Interviewer: How does this antibody Fv sit on its target, a Rieske domain-containing protein?

Target: MAESGFEKVAETSELSPGEMKSVQLSQEELCLANVDGNFYAIENSCSHMGGPLASGELDGEQVECPLHGAIFNVVTGEVQNPPARDGVQAREVRISGNDILVGPPKP

Starting design: VH: QVQLVESGGGVVQPGGSLRLSCAASGFMFSMYDMHWVRQVPGKGLEWVAIIENDGDNKYYADSVQGRFTISRDNSKKTLFLRMNSLRAEDTAVYYCAKERHSDRSFRYWGQGTLVTVSS VL: DIQMTQSPSTLSASVGDRVTITCRASQGVDDWLAWYQQKPGKAPKLLIYKATTLKSGVPSRFSGSGSGTEFTLTITSLQPEDFATYYCQQVYGLATFGQGTKVEIK

Structure prediction before any mutation:
Amino acid sequence: MAESGFEKVAETSELSPGEMKSVQLSQEELCLANVDGNFYAIENSCSHMGGPLASGELDGEQVECPLHGAIFNVVTGEVQNPPARDGVQAREVRISGNDILVGPPKP
Amino acid sequence: QVQLVESGGGVVQPGGSLRLSCAASGFMFSMYDMHWVRQVPGKGLEWVAIIENDGDNKYYADSVQGRFTISRDNSKKTLFLRMNSLRAEDTAVYYCAKERHSDRSFRYWGQGTLVTVSS
Amino acid sequence: DIQMTQSPSTLSASVGDRVTITCRASQGVDDWLAWYQQKPGKAPKLLIYKATTLKSGVPSRFSGSGSGTEFTLTITSLQPEDFATYYCQQVYGLATFGQGTKVEIK
Repeated sequence: MAESGFEKVAETSELSPGEMKSVQLSQEELCLANVDGNFYAIENSCSHMGGPLASGELDGEQVECPLHGAIFNVVTGEVQNPPARDGVQAREVRISGNDILVGPPKP
Repeated sequence: QVQLVESGGGVVQPGGSLRLSCAASGFMFSMYDMHWVRQVPGKGLEWVAIIENDGDNKYYADSVQGRFTISRDNSKKTLFLRMNSLRAEDTAVYYCAKERHSDRSFRYWGQGTLVTVSS
Repeated sequence: DIQMTQSPSTLSASVGDRVTITCRASQGVDDWLAWYQQKPGKAPKLLIYKATTLKSGVPSRFSGSGSGTEFTLTITSLQPEDFATYYCQQVYGLATFGQGTKVEIK
């Protein structure tokens, strides 16, 4: 496994295109999404009221929070629909063999 | 992944009763308004009923008002439709559907369960 | 209740044709309108929501337009997989569907 600030959080077989799941990175819970074979990770806690984004709805790059329907881009973490006002943190993702590795925050 | 599975359809005589179930998985069922929609074979879609996420508010199409009762058990992630005083025109495939928060579209549907009302 | 009227009821077309389906609401519904595709024996599949927005994965040959009371679904180059029945749905109030438009091979 790579030790360069990336940690394994799942395997590629665990998540089909269009699916999301909650994964743990050290002290944080993340929303891991498979968008057309590409994997992305953002904070799992909606910036509005903390709803679990991985339990919401994925439509392309957009995840909708299950509580009140705030929308975020899973690639960038940017907010795309109220009631949330702020984005969520996106993280770098690498694939190594069958392993999904998550690393540092994206700029 | 979101999955909705209807059950409880069958053949019943006019005036009879039937209870449909919709088992939900893969989402926070208790946070979503849920619907029943029916379709007479070979015909169009007809919205039947909505129950809001907490179960407090329920609304019905005029064609079923007073005869059908929508309900839900959030702990079991199950939606129900109790159909009383059934008529021949209630013969249809019954779908459950999940409403999306931001646009209210029905993005996930079950495969349906057939109810046949005949003497 | 808000009534939705679709036209035409049936439409015959060839692969490659431009197809236009219209939907009228009995009162204003702003942009709270969705379009669905349904093939025999299957549940409906969402194509367009909020009148004009394509659901992810829907081909760009589909487009929606309109607001208020008049709405149009357009397929710019009909493909073999597009022969199906199409429904509009308003969700401004209690949901109601149009009666459907069957698109058939000419």

Designer: Everything here is predicted, structures and binding effects alike; no binder has been made or tested. Numbering is sequential along each chain, with H: for heavy, L: for light and no prefix for the target.

CDR-H3 faces acidic strand residues: H:Lys98 forms a salt bridge with Glu57, H:Arg100 with Glu64, and H:Arg107 with Asp59. H:His101 and H:Ser102 hydrogen-bond to Glu64. In CDR-H1, H:Met28, H:Met31 and H:Tyr32 cover a patch around Pro66 and Leu67, while L:Ser56 in CDR-L2 meets Asp59 and Gly60.

Interviewer: What happens with H:p.Tyr32Ile and H:p.Ser102Trp together?

Designer: The mutant ranks far lower, with no reliable pose. H:Tyr32 normally rests on Pro66, and little H:Ser102 bonds to Glu64. Losing the ring or adding tryptophan's bulk could each be responsible.

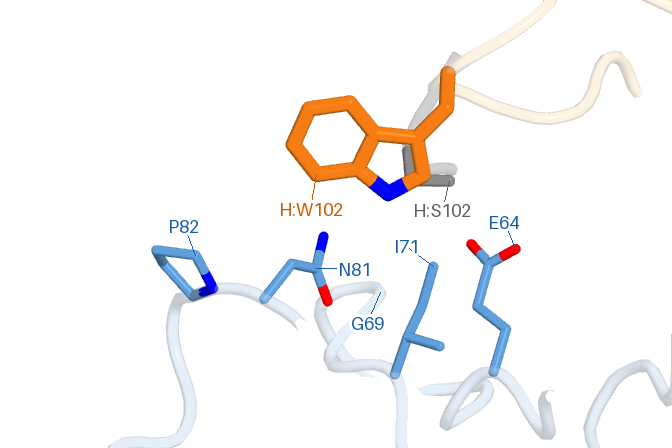
H:p.Ser102Trp near target Glu64, Gly69 and Asn81, with the old side chain gray, the new one orange and target residues blue. Dashes in these pictures mark polar contacts in a single prediction; the description keeps to bonds found in a majority of the models.

Interviewer: And H:p.Glu99Ile with L:p.Lys55Asp?

Designer: This pair is predicted to impair binding greatly, leaving the pose uncertain. The original residues only graze Glu57 and Asp59, respectively. Aspartate might repel Asp59, but the two effects cannot be separated.

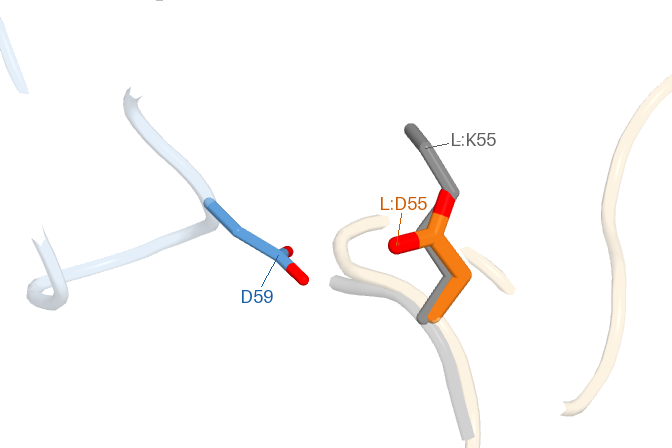
L:p.Lys55Asp near target Asp59, with the mutant laid onto the earlier pose.

Interviewer: What about H:p.Tyr32His alone?

Designer: It ranks far lower and has no dependable placement. Proline stacks well against aromatic rings, and the smaller, more polar histidine may be a poor substitute for tyrosine on Pro66.

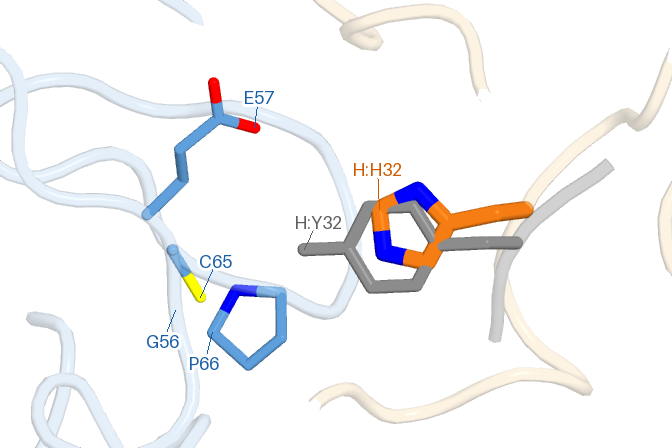
H:p.Tyr32His beside target Glu57 and Pro66.

Interviewer: How does L:p.Thr53Ser in CDR-L2 fare?

Designer: It is predicted to improve binding and joins the best design so far. Neither residue touches the target consistently, and H:Arg100 loses its packing against Glu57, so the contacts leave the gain unexplained.

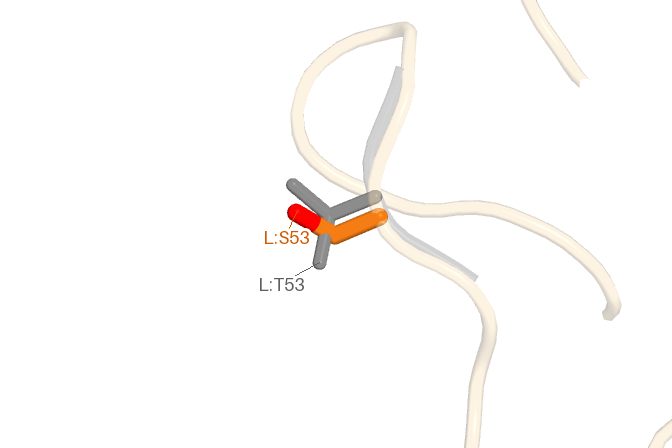
L:p.Thr53Ser, with no target residue close enough to draw.

Interviewer: What does H:p.Met31Leu do?

Designer: The ranking hardly moves, so methionine stays. It touches Leu67, while leucine also reaches Pro66. Either hydrophobic side chain seems to suit this loop.

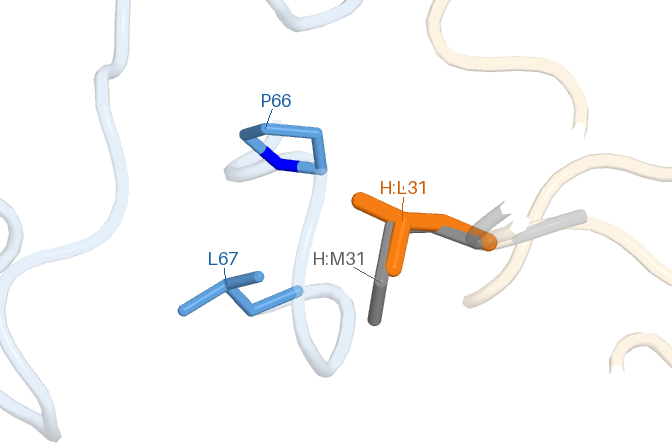
H:p.Met31Leu beside target Pro66 and Leu67.

Interviewer: And H:p.Arg107Lys?

Designer: That mutant ranks far lower, and no convincing pose emerges. Lysine keeps the charge, so the salt bridge to Asp59 may depend on arginine's reach and its flat, hydrogen-bonding guanidinium group.

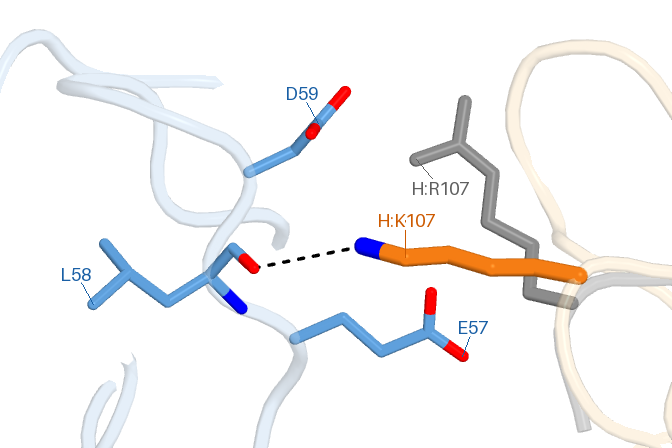
H:p.Arg107Lys near target Glu57, Leu58 and Asp59.

Interviewer: What comes of H:p.Met28Leu?

Designer: Predicted binding is essentially unchanged, and the mutation is not kept. Leucine retains methionine's contacts with Ser55 and Pro66 but misses Pro52, which therefore looks dispensable.

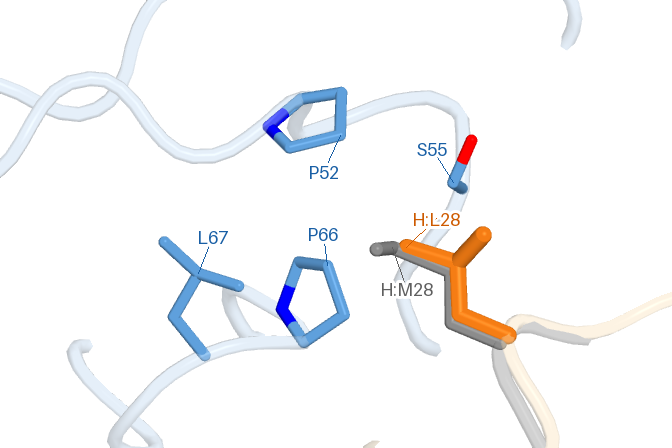
H:p.Met28Leu near target Pro52, Ser55 and Pro66.

Interviewer: How about L:p.Lys55Arg with L:p.Ser56Thr?

Designer: Together they are predicted to impair binding. Arginine skims Asp59 as lysine does. Threonine keeps serine's contacts, adding a hydrogen bond to Asp59 and packing against Gly60. These extra contacts do not explain the decline, and neither mutation can be singled out.

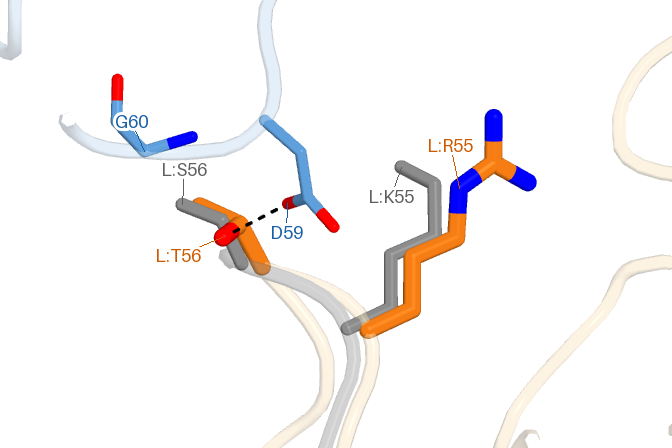
L:p.Lys55Arg and L:p.Ser56Thr beside target Asp59 and Gly60.

Interviewer: What about H:p.Tyr108Phe in CDR-H3?

Designer: It ranks about level, so tyrosine remains. Phenylalanine rests against Glu57, which tyrosine only brushes, suggesting the hydroxyl contributes little.

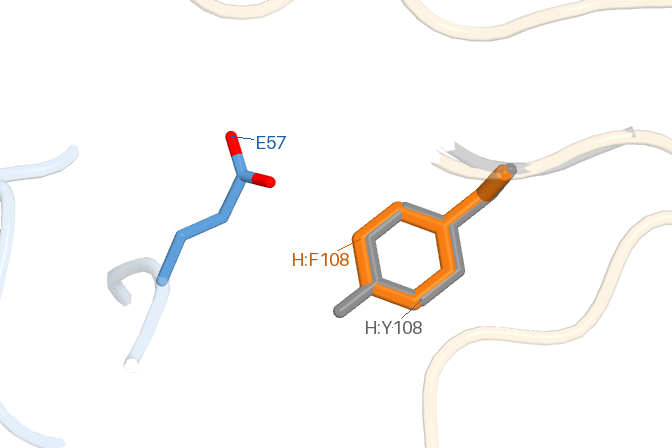
H:p.Tyr108Phe beside target Glu57.

Interviewer: And H:p.Arg100Phe?

Designer: It is predicted to impair binding severely. In the best design so far, H:Arg100 forms salt bridges with both Glu57 and Glu64. A neutral ring cannot pair with these carboxylates, which probably explains why the mutant has no trustworthy pose.

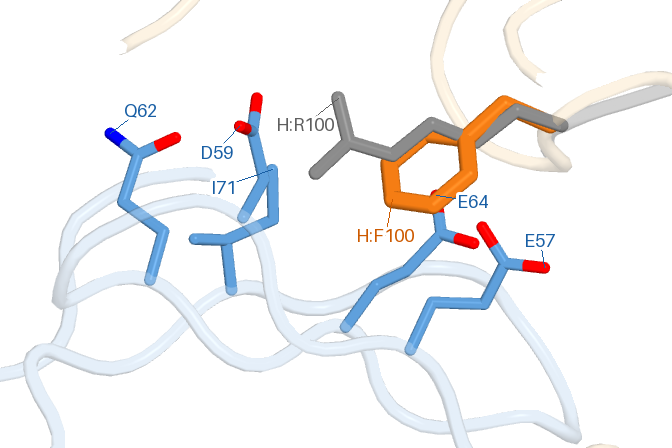
H:p.Arg100Phe among target Glu57, Asp59, Gln62 and Glu64.

Interviewer: Where does H:p.His101Gln land?

Designer: It ranks lower. Glutamine preserves the bonds to Glu64 and the Pro66 backbone and adds one to the Gly69 backbone, but loses histidine's packing on Pro66 and Gly69. H:Arg100 also gains bonds to Asp59 and Gln62. The ring's fit apparently matters more than these polar additions.

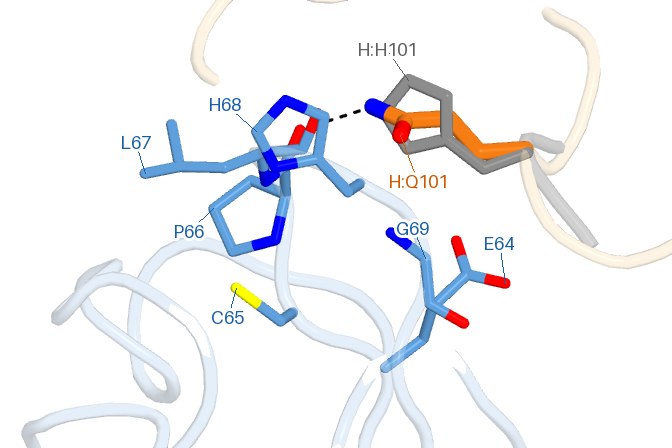
H:p.His101Gln beside target Glu64, Pro66 and Gly69.

Interviewer: What happens with L:p.Ser56His?

Designer: The mutant ranks higher and becomes the best design so far. Histidine keeps the Asp59 contacts, trades serine's bond to the Gly60 backbone for packing there, and hydrogen-bonds to Asp36. Reaching this additional acidic loop residue plausibly accounts for the gain.

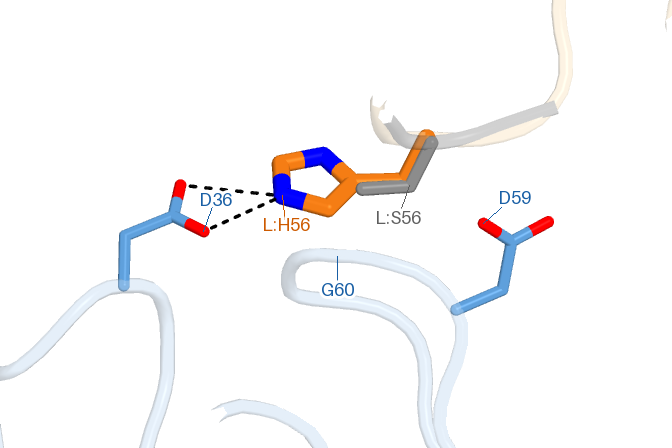
L:p.Ser56His near target Asp36, Asp59 and Gly60.

Interviewer: And H:p.Ser102Arg?

Designer: It is predicted to impair binding sharply. The backbone bond to Glu64 survives, but serine's side-chain bond is gone. Arginine instead reaches Asn81 and the Gly69 and Pro82 backbones, and contacts shift at H:Met28 and H:Lys98. Even on this acidic surface, a short hydroxyl seems to fit here better than a long cation.

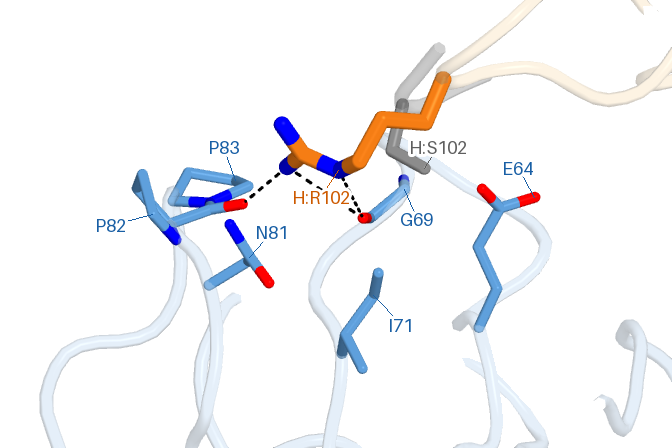
H:p.Ser102Arg near target Glu64, Gly69, Asn81 and Pro82.

Interviewer: What of H:p.His101Tyr with the framework mutation L:p.Tyr49Ser?

Designer: The pair ranks far lower. H:Tyr101 lies against Leu67, His68 and Gly69, losing histidine's hold on Pro66. L:Ser49 gives up slight contacts with Asp59 and Gln62, while H:Arg107 gains contacts with Leu58 and Asp59. Losing Pro66 may hurt, but either mutation could be responsible.

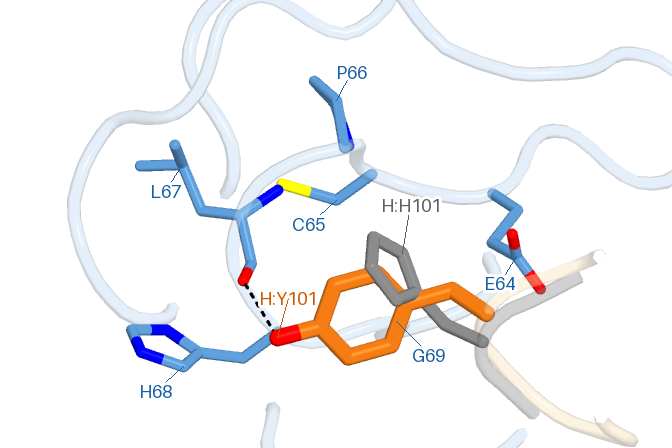
H:p.His101Tyr beside target Pro66, Leu67, His68 and Gly69.

Interviewer: How does H:p.Met31Leu do alongside H:p.Ser105Thr?

Designer: This combination is predicted to improve binding, and both join the best design so far. Leucine again adds Pro66 to the Leu67 contact, while neither residue at H:105 steadily touches the target. Leucine alone was neutral in an earlier design, so threonine may help indirectly, but its effect is not isolated.

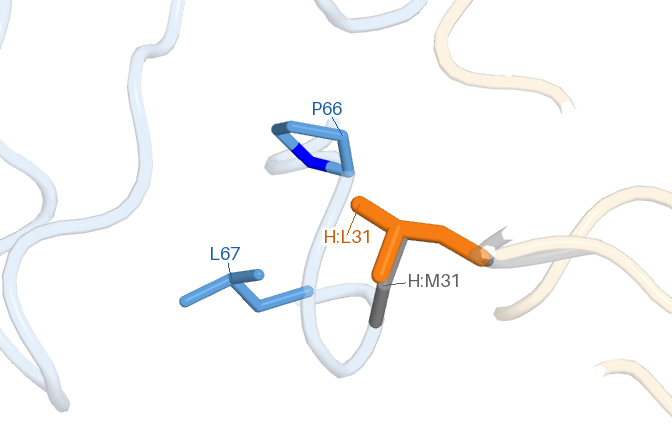
H:p.Met31Leu beside target Pro66 and Leu67.

Interviewer: And H:p.His101Asn with H:p.Tyr108Arg?

Designer: That mutant ranks far lower. Asparagine keeps only the bond to the Pro66 backbone, losing the Glu64 bond and packing on Pro66, His68 and Gly69. H:Tyr108 now rests on Glu57, but its replacement makes no lasting contact, and the H:Arg100 bridge to Glu57 disappears. Any of these losses could contribute.

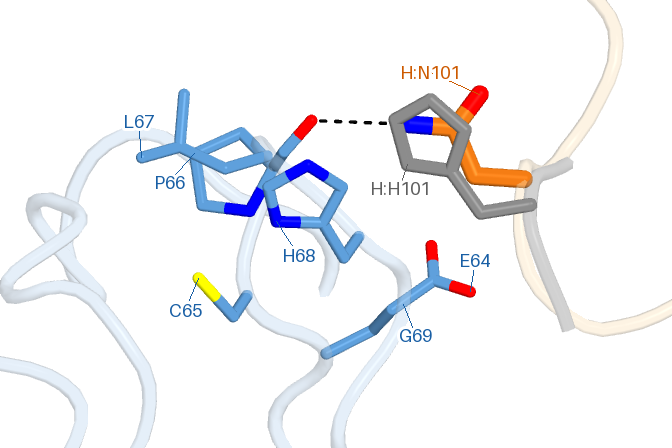
H:p.His101Asn near target Glu64, Pro66, His68 and Gly69.

Interviewer: What about H:p.Leu31Asp with H:p.Arg107Lys?

Designer: They are predicted to impair binding greatly, with no credible pose. Aspartate puts charge where leucine meets hydrophobic Pro66 and Leu67. However, replacing Asp59's arginine partner with lysine was already very costly alone, so aspartate's share is unknown.

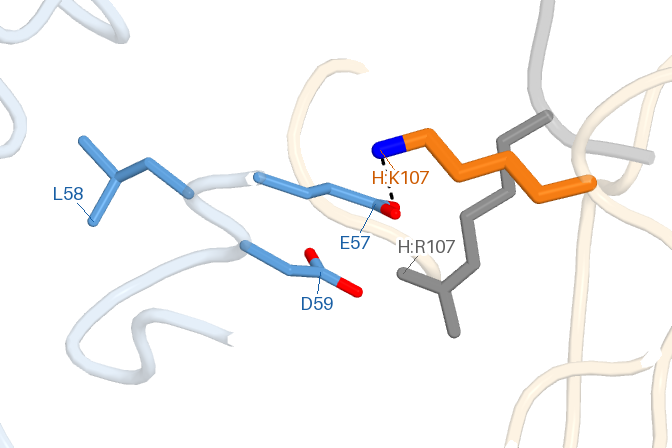
H:p.Arg107Lys near target Glu57, Leu58 and Asp59.

Interviewer: Which design comes out best overall?

Designer: The one carrying L:p.Thr53Ser, L:p.Ser56His, H:p.Met31Leu and H:p.Ser105Thr. It ranks far higher than the start, with a confidently predicted interface.

Final design: VH: QVQLVESGGGVVQPGGSLRLSCAASGFMFSLYDMHWVRQVPGKGLEWVAIIENDGDNKYYADSVQGRFTISRDNSKKTLFLRMNSLRAEDTAVYYCAKERHSDRTFRYWGQGTLVTVSS VL: DIQMTQSPSTLSASVGDRVTITCRASQGVDDWLAWYQQKPGKAPKLLIYKATSLKHGVPSRFSGSGSGTEFTLTITSLQPEDFATYYCQQVYGLATFGQGTKVEIK

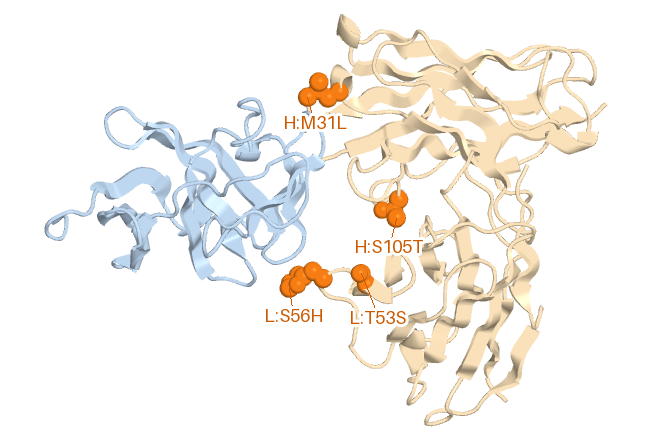
The final complex, target pale blue and binder pale orange, with side chains that differ from the start as orange spheres.

Interviewer: So what does this target want from a binder?

Designer: The predictions favor positive charges placed precisely against the acidic strands: H:Lys98 at Glu57, H:Arg100 between Glu57 and Glu64, and arginine specifically at H:107 for Asp59. Beside them, they favor histidine at H:101, which both packs and hydrogen-bonds around Pro66, and a small serine at H:102 for Glu64.

The Pro66 and Leu67 patch suits tyrosine at H:32 and either methionine or leucine at H:28 and H:31. Tyrosine or phenylalanine serves at H:108, and histidine at L:56 extends the interface to Asp36.

The predictions argue against replacing the arginines at H:100 and H:107, swapping out the rings at H:32 and H:101, or putting a large residue at H:102. Extra hydrogen bonds are no reason to give up a side chain that already fits.